Mutating a minibinder against a Polaromonas HPF/RaiA protein

The target is an HPF/RaiA family ribosome-associated protein from Polaromonas sp.

Target sequence: MQVIFESRQPWLEELREFALRRVRQTTRPLGWLAPRARVRLSHVQGAHNGIDKRCEVELTAEGAGTVVITSIARDWGSALQSALARAVRALLLKLQPPHPPRRTIACQR

Starting binder: GPPSFEARLERLSPRRARLRLRGPREDGRAIFLYAALKWVEIPPFASTLEYRARPYRRDGRDEVLVELTYELKPQ

Predicted starting complex, target first:
């Protein structure tokens, strides 16, 4: 899977391996689509003199096109995971409507 | 016809669960799509995630089995 990492500020380059690892983990079930990803990280001025973390995820796959999702959170893990989860969901919905299982059996042991 | 597959959710221990999806090979795309949607709902702090997908033959029929094994959020 091709993953492109971009940082809007130079001090964010230290997050490259963390971001690449998280993308590959979250997109693991999508290997059959041969998706491509672009992740862009930036700082955003937050409320009360805080700095929020902004993560933009672009996912592209043949047959589904391209989705772009942006998430902002107080930490990089939350921002990245939210953007990735939403991007994967949006991409799959463009591919085809989800179909639920015929039945779901819950086993307590 | 519409895809036909089953889901079974098992609690393996107080901190570990498994979602198992099974159906005919011809419904594999629907099964993989559903599995991917469920995979992204699992929080990343639930470490030791296992994703296993394999074909197999049962009663003369080709089937697909997909298993997601994950840790439950600590309380």
């Amino acid at each position: 899977m091709q993953v492109i990492f971009e940082s809007r500020q130079p001090w964010l380059e230290e997050l490259r391996e963390f971001a690449l690892r998280r993308v590959r983990q979250t997109t693991r079930p999508l290997g059959w689509l041969a998706p491509r990803a672009r992740v862009r990280l930036s700082h955003v001025q937050g409320a009360h003199n805080g700095i929020d973390k902004r993560c933009e995820v672009e996912l592209t796959a043949e047959g589904a096109g391209t989705v772009v999702i942006t998430s902002i959170a107080r930490d990089w893990g939350s921002a990245l995971q939210s953007a990735l989860a939403r991007a994967v969901r949006a991409l799959l919905l463009k591919l085809q409507p989800p179909h639920p299982p015929r039945r779901t059996i819950a086993c307590q042991r | 016809g519409p895809p036909s597959f089953e889901a079974r959710l098992e609690r393996l221990s107080p901190r570990r669960a498994r979602l198992r999806l099974r159906g005919p090979r011809e419904d594999g795309r629907a099964i993989f799509l559903y599995a991917a949607l469920k995979w992204v709902e699992i929080p990343p702090f639930a470490s030791t995630l296992e994703y296993r997908a394999r074909p197999y033959r049962r009663d003369g029929r080709d089937e697909v089995l997909v298993e997601l094994t994950y840790e439950l959020k600590p309380q």

Every structure and binding effect described here is predicted by computation, not measured.

Trial 1. The binder's helix receives p.Phe32Gln/p.Ala36Phe. Phe32 rests against target Trp32, while Ala36 only grazes target Pro29, Leu30 and Leu92. Predicted affinity falls sharply, and the starting design remains the baseline. No reliable pose emerges. Crowding at position 36 is plausible, though the mutations cannot be separated.

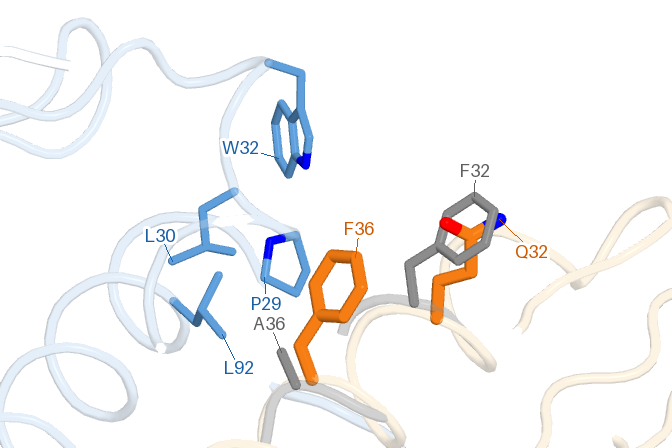
Mutations p.Phe32Gln/p.Ala36Phe near target Pro29, Leu30, Trp32 and Leu92, with old side chains gray, new ones orange and target residues blue. Each close-up shows one of several predicted models, with close polar atoms joined by dashes; the text follows the consensus of the predictions, so the two can differ.

Trial 2. In p.Phe32Lys/p.Val40Leu, the binder gives up the ring touching target Trp32 and a valine contacting target Ala85 and Val88. The predicted effect is positive, and this becomes the baseline. Lys32 still lies against Trp32, Leu40 additionally reaches target Arg89, and binder Ala36 settles against target Leu92. The longer leucine probably fills the helical surface better, although either mutation could contribute.

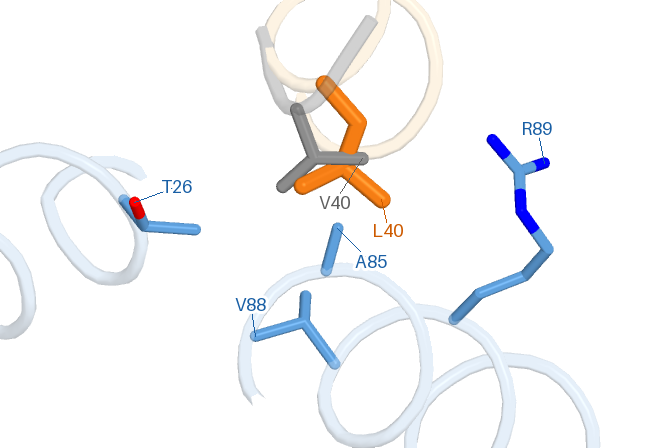
Mutation p.Val40Leu with target Thr26, Ala85, Val88 and Arg89.

Trial 3. Next is p.Ala30Trp/p.Tyr34Glu in the binder's helix. Ala30 skims target Gln96, and Tyr34 lies against target Pro100 and Pro101. The variant comes out far behind in the prediction and is dropped. Its placement is uncertain. Glutamate likely replaces an aromatic ring poorly against prolines, and tryptophan may not fit.

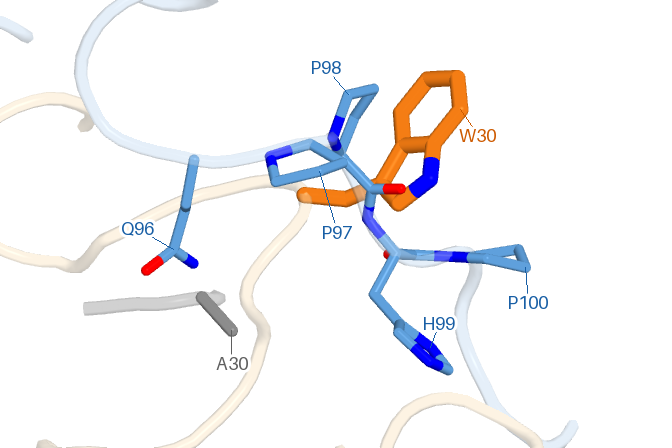
Mutation p.Ala30Trp, overlaid on the earlier pose, beside target Gln96 through Pro100.

Trial 4. The pair p.Arg29Leu/p.Leu40Glu replaces a helix arginine touching target Trp32 and the leucine covering target Ala85, Val88 and Arg89. It is predicted to bind much worse, so the baseline stands. Leu29 keeps Trp32 and adds target Gln96, but Glu40 retains only Ala85. Putting a charge on a largely nonpolar patch is the likelier cost.

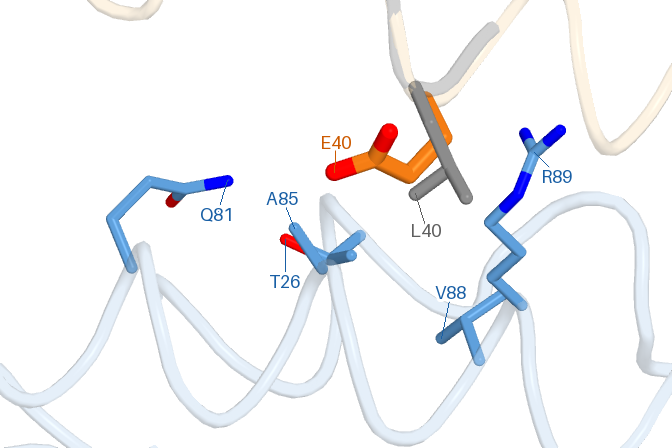
Mutation p.Leu40Glu with target Ala85, Val88 and Arg89.

Trial 5. With p.Arg8His/p.Lys32Glu, the binder changes a first-strand residue touching target Cys107 and the lysine against target Trp32. Predicted affinity is essentially unchanged, as is the baseline. His8 contacts target Ile105 instead, and Glu32 stays on Trp32. Tolerance of either charge suggests that position 32 packs through its side-chain carbons.

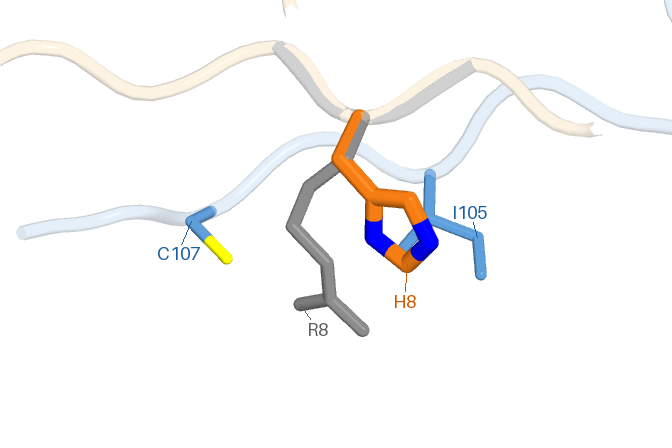
Mutation p.Arg8His with target Ile105 and Cys107.

Trial 6. This trial makes p.Leu9Phe/p.Arg29Phe. Binder Leu9 forms backbone hydrogen bonds with target Ile105 and Cys107, and Arg29 leans on target Trp32. The predicted effect is strongly negative, and neither is kept. The binder docks differently, with Phe9 making no lasting target contact and Phe29 moving to target Pro97 and Pro98. Either ring might disturb the fit that supports strand pairing.

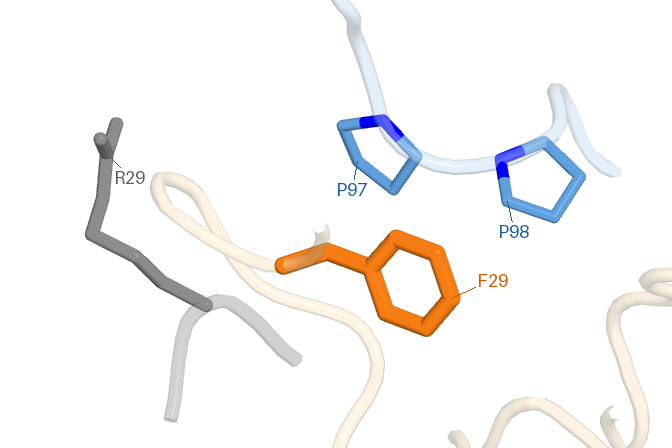
Mutation p.Arg29Phe near target Pro97 and Pro98, with the old binder overlaid on the new pose.

Trial 7. The mutations are p.Phe5Tyr/p.Leu33Phe. Phe5, in a binder loop, covers target Pro100 and Pro101 and bonds to the Arg102 backbone; helix residue Leu33 touches target Leu92, Gln96 and Pro98. They are predicted to weaken binding greatly and are discarded. Tyr5 keeps its contacts and adds a hydrogen bond to the target His99 backbone, while Phe33 trades Gln96 for target Leu95 and Pro97. Binder Ala7 switches backbone partners from target Arg103 and Ile105 to Arg102 and Thr104, suggesting that the strands slip out of register.

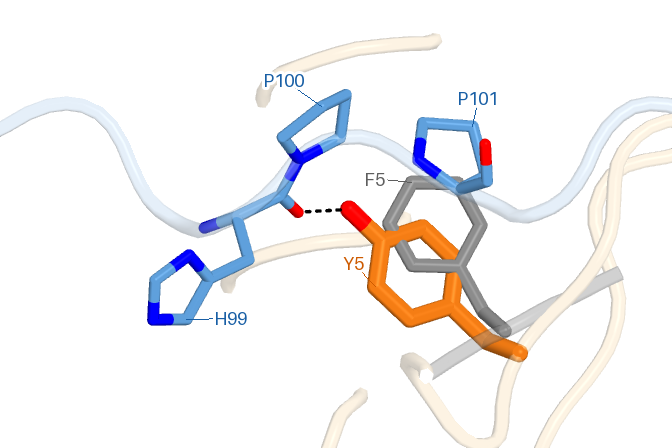
Mutation p.Phe5Tyr with target His99, Pro100 and Pro101.

Trial 8. The same binder positions, facing the target's proline-rich loop and Leu92, receive p.Phe5Met/p.Leu33Tyr. Predicted affinity drops steeply, and the baseline holds. Met5 loses target Pro100, while Tyr33 hydrogen-bonds to the target Leu92 backbone but leaves Gln96 and Pro98. Binder Ala7 loses its backbone bond to target Arg103 and its packing on Pro101 and Thr104. A ring at 33 may displace the loop leading into the target strand.

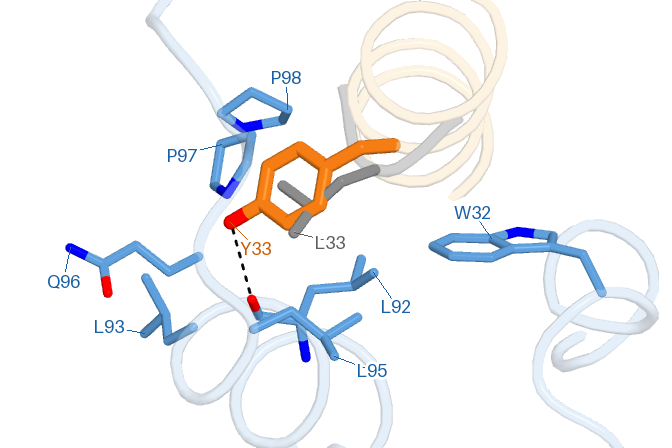
Mutation p.Leu33Tyr with target Leu92, Leu95, Gln96, Pro97 and Pro98.

Trial 9. On the binder's first strand, p.Glu6Asn/p.Arg8Lys alters a residue brushing target Pro101, Arg102 and Arg103 and one touching target Cys107. The variant comes out level in the prediction and is not adopted. Both new side chains make only glancing contacts, so these positions probably contribute little.

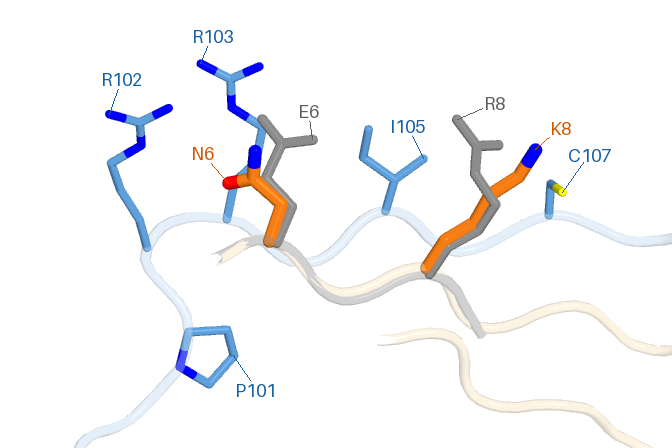
Mutations p.Glu6Asn/p.Arg8Lys along target Pro101, Arg102, Arg103, Ile105 and Cys107.

Trial 10. The same strand takes p.Glu6Ala/p.Ala7Pro. Glu6 is peripheral, whereas Ala7 sits against target Pro101 and Thr104 and pairs with the Arg103 and Ile105 backbone. This design is predicted to bind far worse and is set aside. The pose shifts, both positions lose steady contact, and binder Phe5 leaves target Pro100 and Pro101. Proline lacks the backbone NH needed for strand pairing, making it the probable cause.

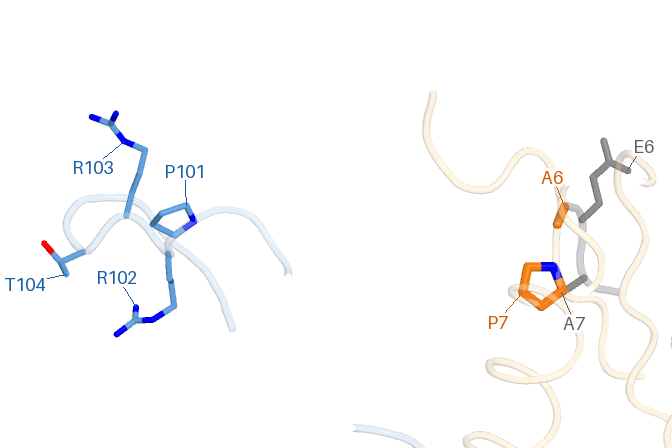
Mutations p.Glu6Ala/p.Ala7Pro with target Pro101 through Thr104.

Trial 11. Here p.Leu33Phe/p.Glu50Leu changes the leucine against target Leu92, Gln96 and Pro98, plus a third-strand residue just reaching target Arg28. The predicted effect is heavily negative, leaving the baseline in place. Leu50 has no stable contact, Phe33 again exchanges Gln96 for target Leu95 and Pro97, and binder Leu9 loses its backbone bonds to target Ile105 and Cys107. Every aromatic tried at 33 accompanies disturbed strand pairing, which implicates that position.

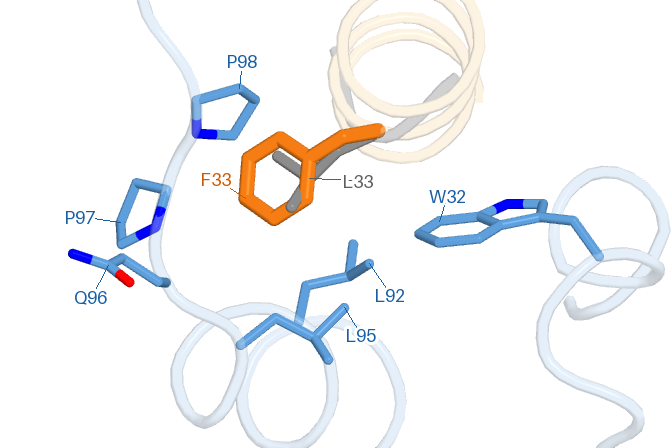
Mutation p.Leu33Phe with target Leu92, Leu95, Gln96, Pro97 and Pro98.

Trial 12. In p.Phe5His/p.Ala36Glu, the binder replaces the ring on target Pro100 and Pro101 and the alanine against target Leu92. The pair comes out far behind in the prediction and is not kept. No dependable complex is obtained. Both mutations bring polar groups to nonpolar contacts, and either could be responsible.

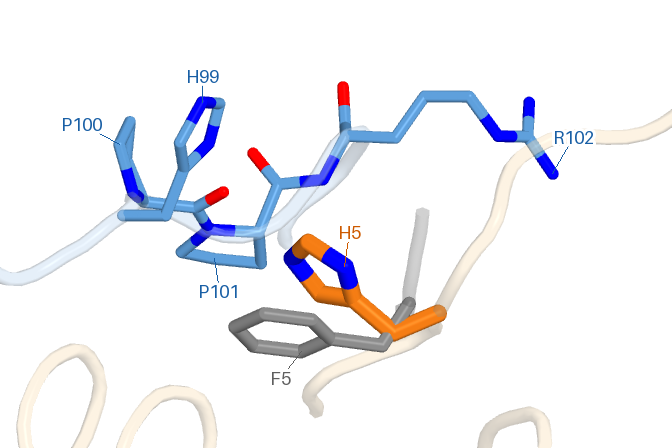
Mutation p.Phe5His, overlaid on the earlier pose, with target His99 through Arg102.

Trial 13. The binder receives p.Lys38Phe/p.Leu49Val. Helix residue Lys38 has no regular target contact, and third-strand Leu49 only grazes target Arg28. Predicted affinity falls a long way, so the baseline stays. Both positions remain as remote as before, and binder Glu41 even gains a salt bridge to target Arg89. The contacts do not explain this result.

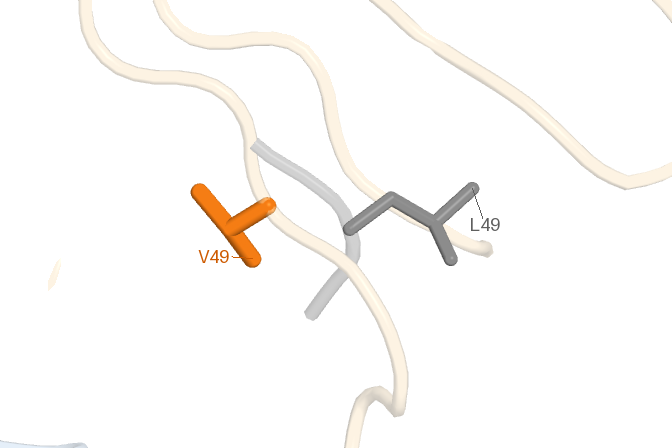
Mutation p.Leu49Val, with no target residue near enough to draw.

Trial 14. The pair p.Arg8Phe/p.Ala36Trp enlarges or reshapes binder residues touching target Cys107 and Leu92, respectively. It is predicted to weaken binding severely and is dropped. Phe8 meets target Ile105, and Trp36 meets target Pro29. Binder Arg29 and Lys32 both leave target Trp32, and binder Trp39 loses its hydrogen bond to the target Gln25 backbone. The tryptophan probably props the helix away, consistent with trials 1 and 12, which also enlarge Ala36.

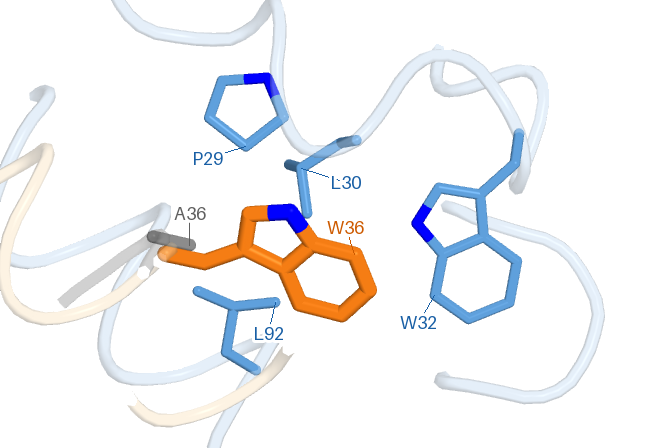
Mutation p.Ala36Trp with target Pro29, Leu30, Trp32 and Leu92.

Trial 15. The binder's helix takes p.Leu37Phe/p.Pro43Leu. Leu37 contacts target Arg89, Leu92 and Pro98, while Pro43 has no steady partner. Predicted affinity rises sharply, making this the new baseline. Phe37 keeps those contacts and adds target Leu93, and Leu43 reaches target Gln25 and Thr26. Binder Arg11 gains a backbone bond to target Arg109, and binder Tyr51 one to target Arg28. Both mutations seem to fill unused space, and removing proline may also ease the helix, but their shares are unknown.

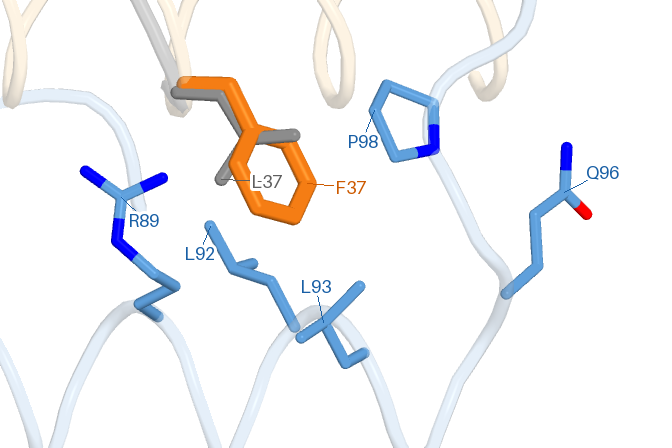
Mutation p.Leu37Phe with target Arg89, Leu92, Leu93 and Pro98.

Trial 16. With p.Ser4Thr/p.Glu6Leu, the binder changes a loop serine skimming target Arg102 and a glutamate that now forms a salt bridge with target Arg103. The predicted effect is neutral, and the baseline is retained. Thr4 has no lasting contact, while Leu6 lies against Arg103. The salt bridge appears dispensable, perhaps because it is exposed to water.

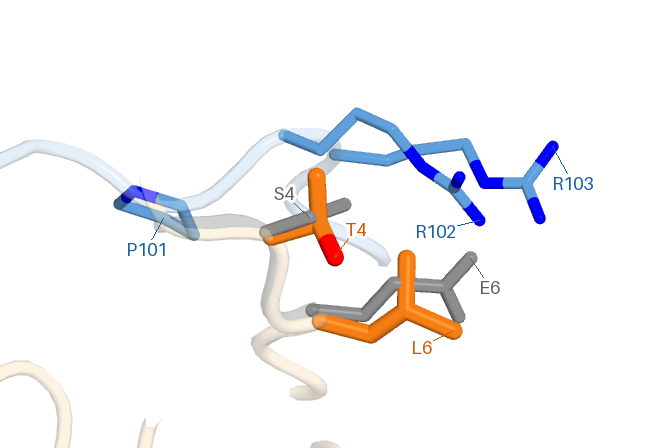
Mutations p.Ser4Thr/p.Glu6Leu with target Pro101, Arg102 and Arg103.

Trial 17. The mutations p.Leu12Pro/p.Arg29Ala affect a first-strand residue brushing target Arg109 and the helix residue against target Trp32. The variant is predicted to bind about as well and is not carried forward. Pro12 makes no steady contact, Ala29 hardly reaches Trp32, and binder Arg11 loses its contacts with target Gln108 and Arg109. These edge contacts seem to matter little.

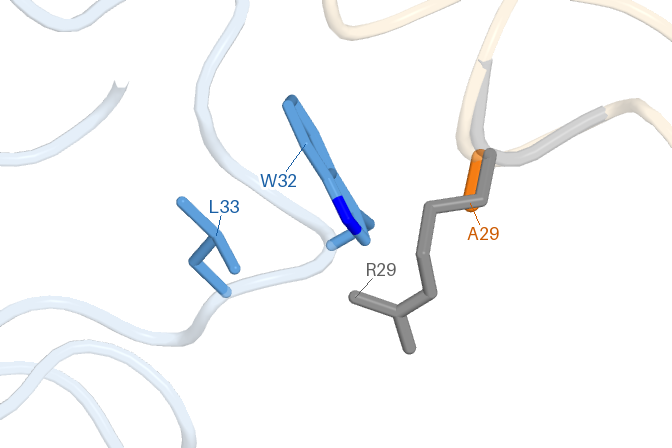
Mutation p.Arg29Ala with target Trp32 and Leu33.

The best design comes from trial 15 and carries p.Phe32Lys/p.Leu37Phe/p.Val40Leu/p.Pro43Leu. It is predicted to bind far better than the starting design, with a confidently modelled interface.

Final binder: GPPSFEARLERLSPRRARLRLRGPREDGRAIKLYAAFKWLEILPFASTLEYRARPYRRDGRDEVLVELTYELKPQ

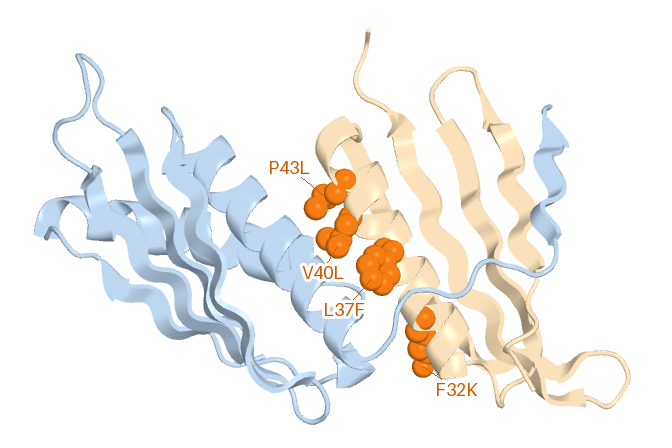
The final complex, with the target pale blue, the binder pale orange and side chains that differ from the start as orange spheres.

The predictions favor a binder that pairs a strand with target residues 102 to 107 and lays a nonpolar helix face across the target's helices. Backbone bonds from binder Phe5, Ala7, Leu9 and Arg11 carry the pairing, while the rings of Phe5 and Tyr34 cover target Pro100 and Pro101.

On the binder's helix, the favored side chains are leucine at 33 against target Leu92 and Gln96, a small alanine at 36, phenylalanine at 37 against target Leu92, Leu93 and Pro98, leucine at 40 against target Val88 and Arg89, and leucine at 43 against target Gln25 and Thr26. Binder Trp39 and Tyr51, never mutated, flank target Pro29. Binder positions 4, 6, 8, 12 and 32 accept some variation, and 29 accepts alanine.

Since all mutations come in pairs, the cautions are inferences. The predictions argue against proline at binder position 7, aromatics at 9 or 33, larger residues at 36, glutamate at 34 or 40, and replacing Phe5. They favor added hydrophobic bulk only where it leaves the helix seated and the strands in register.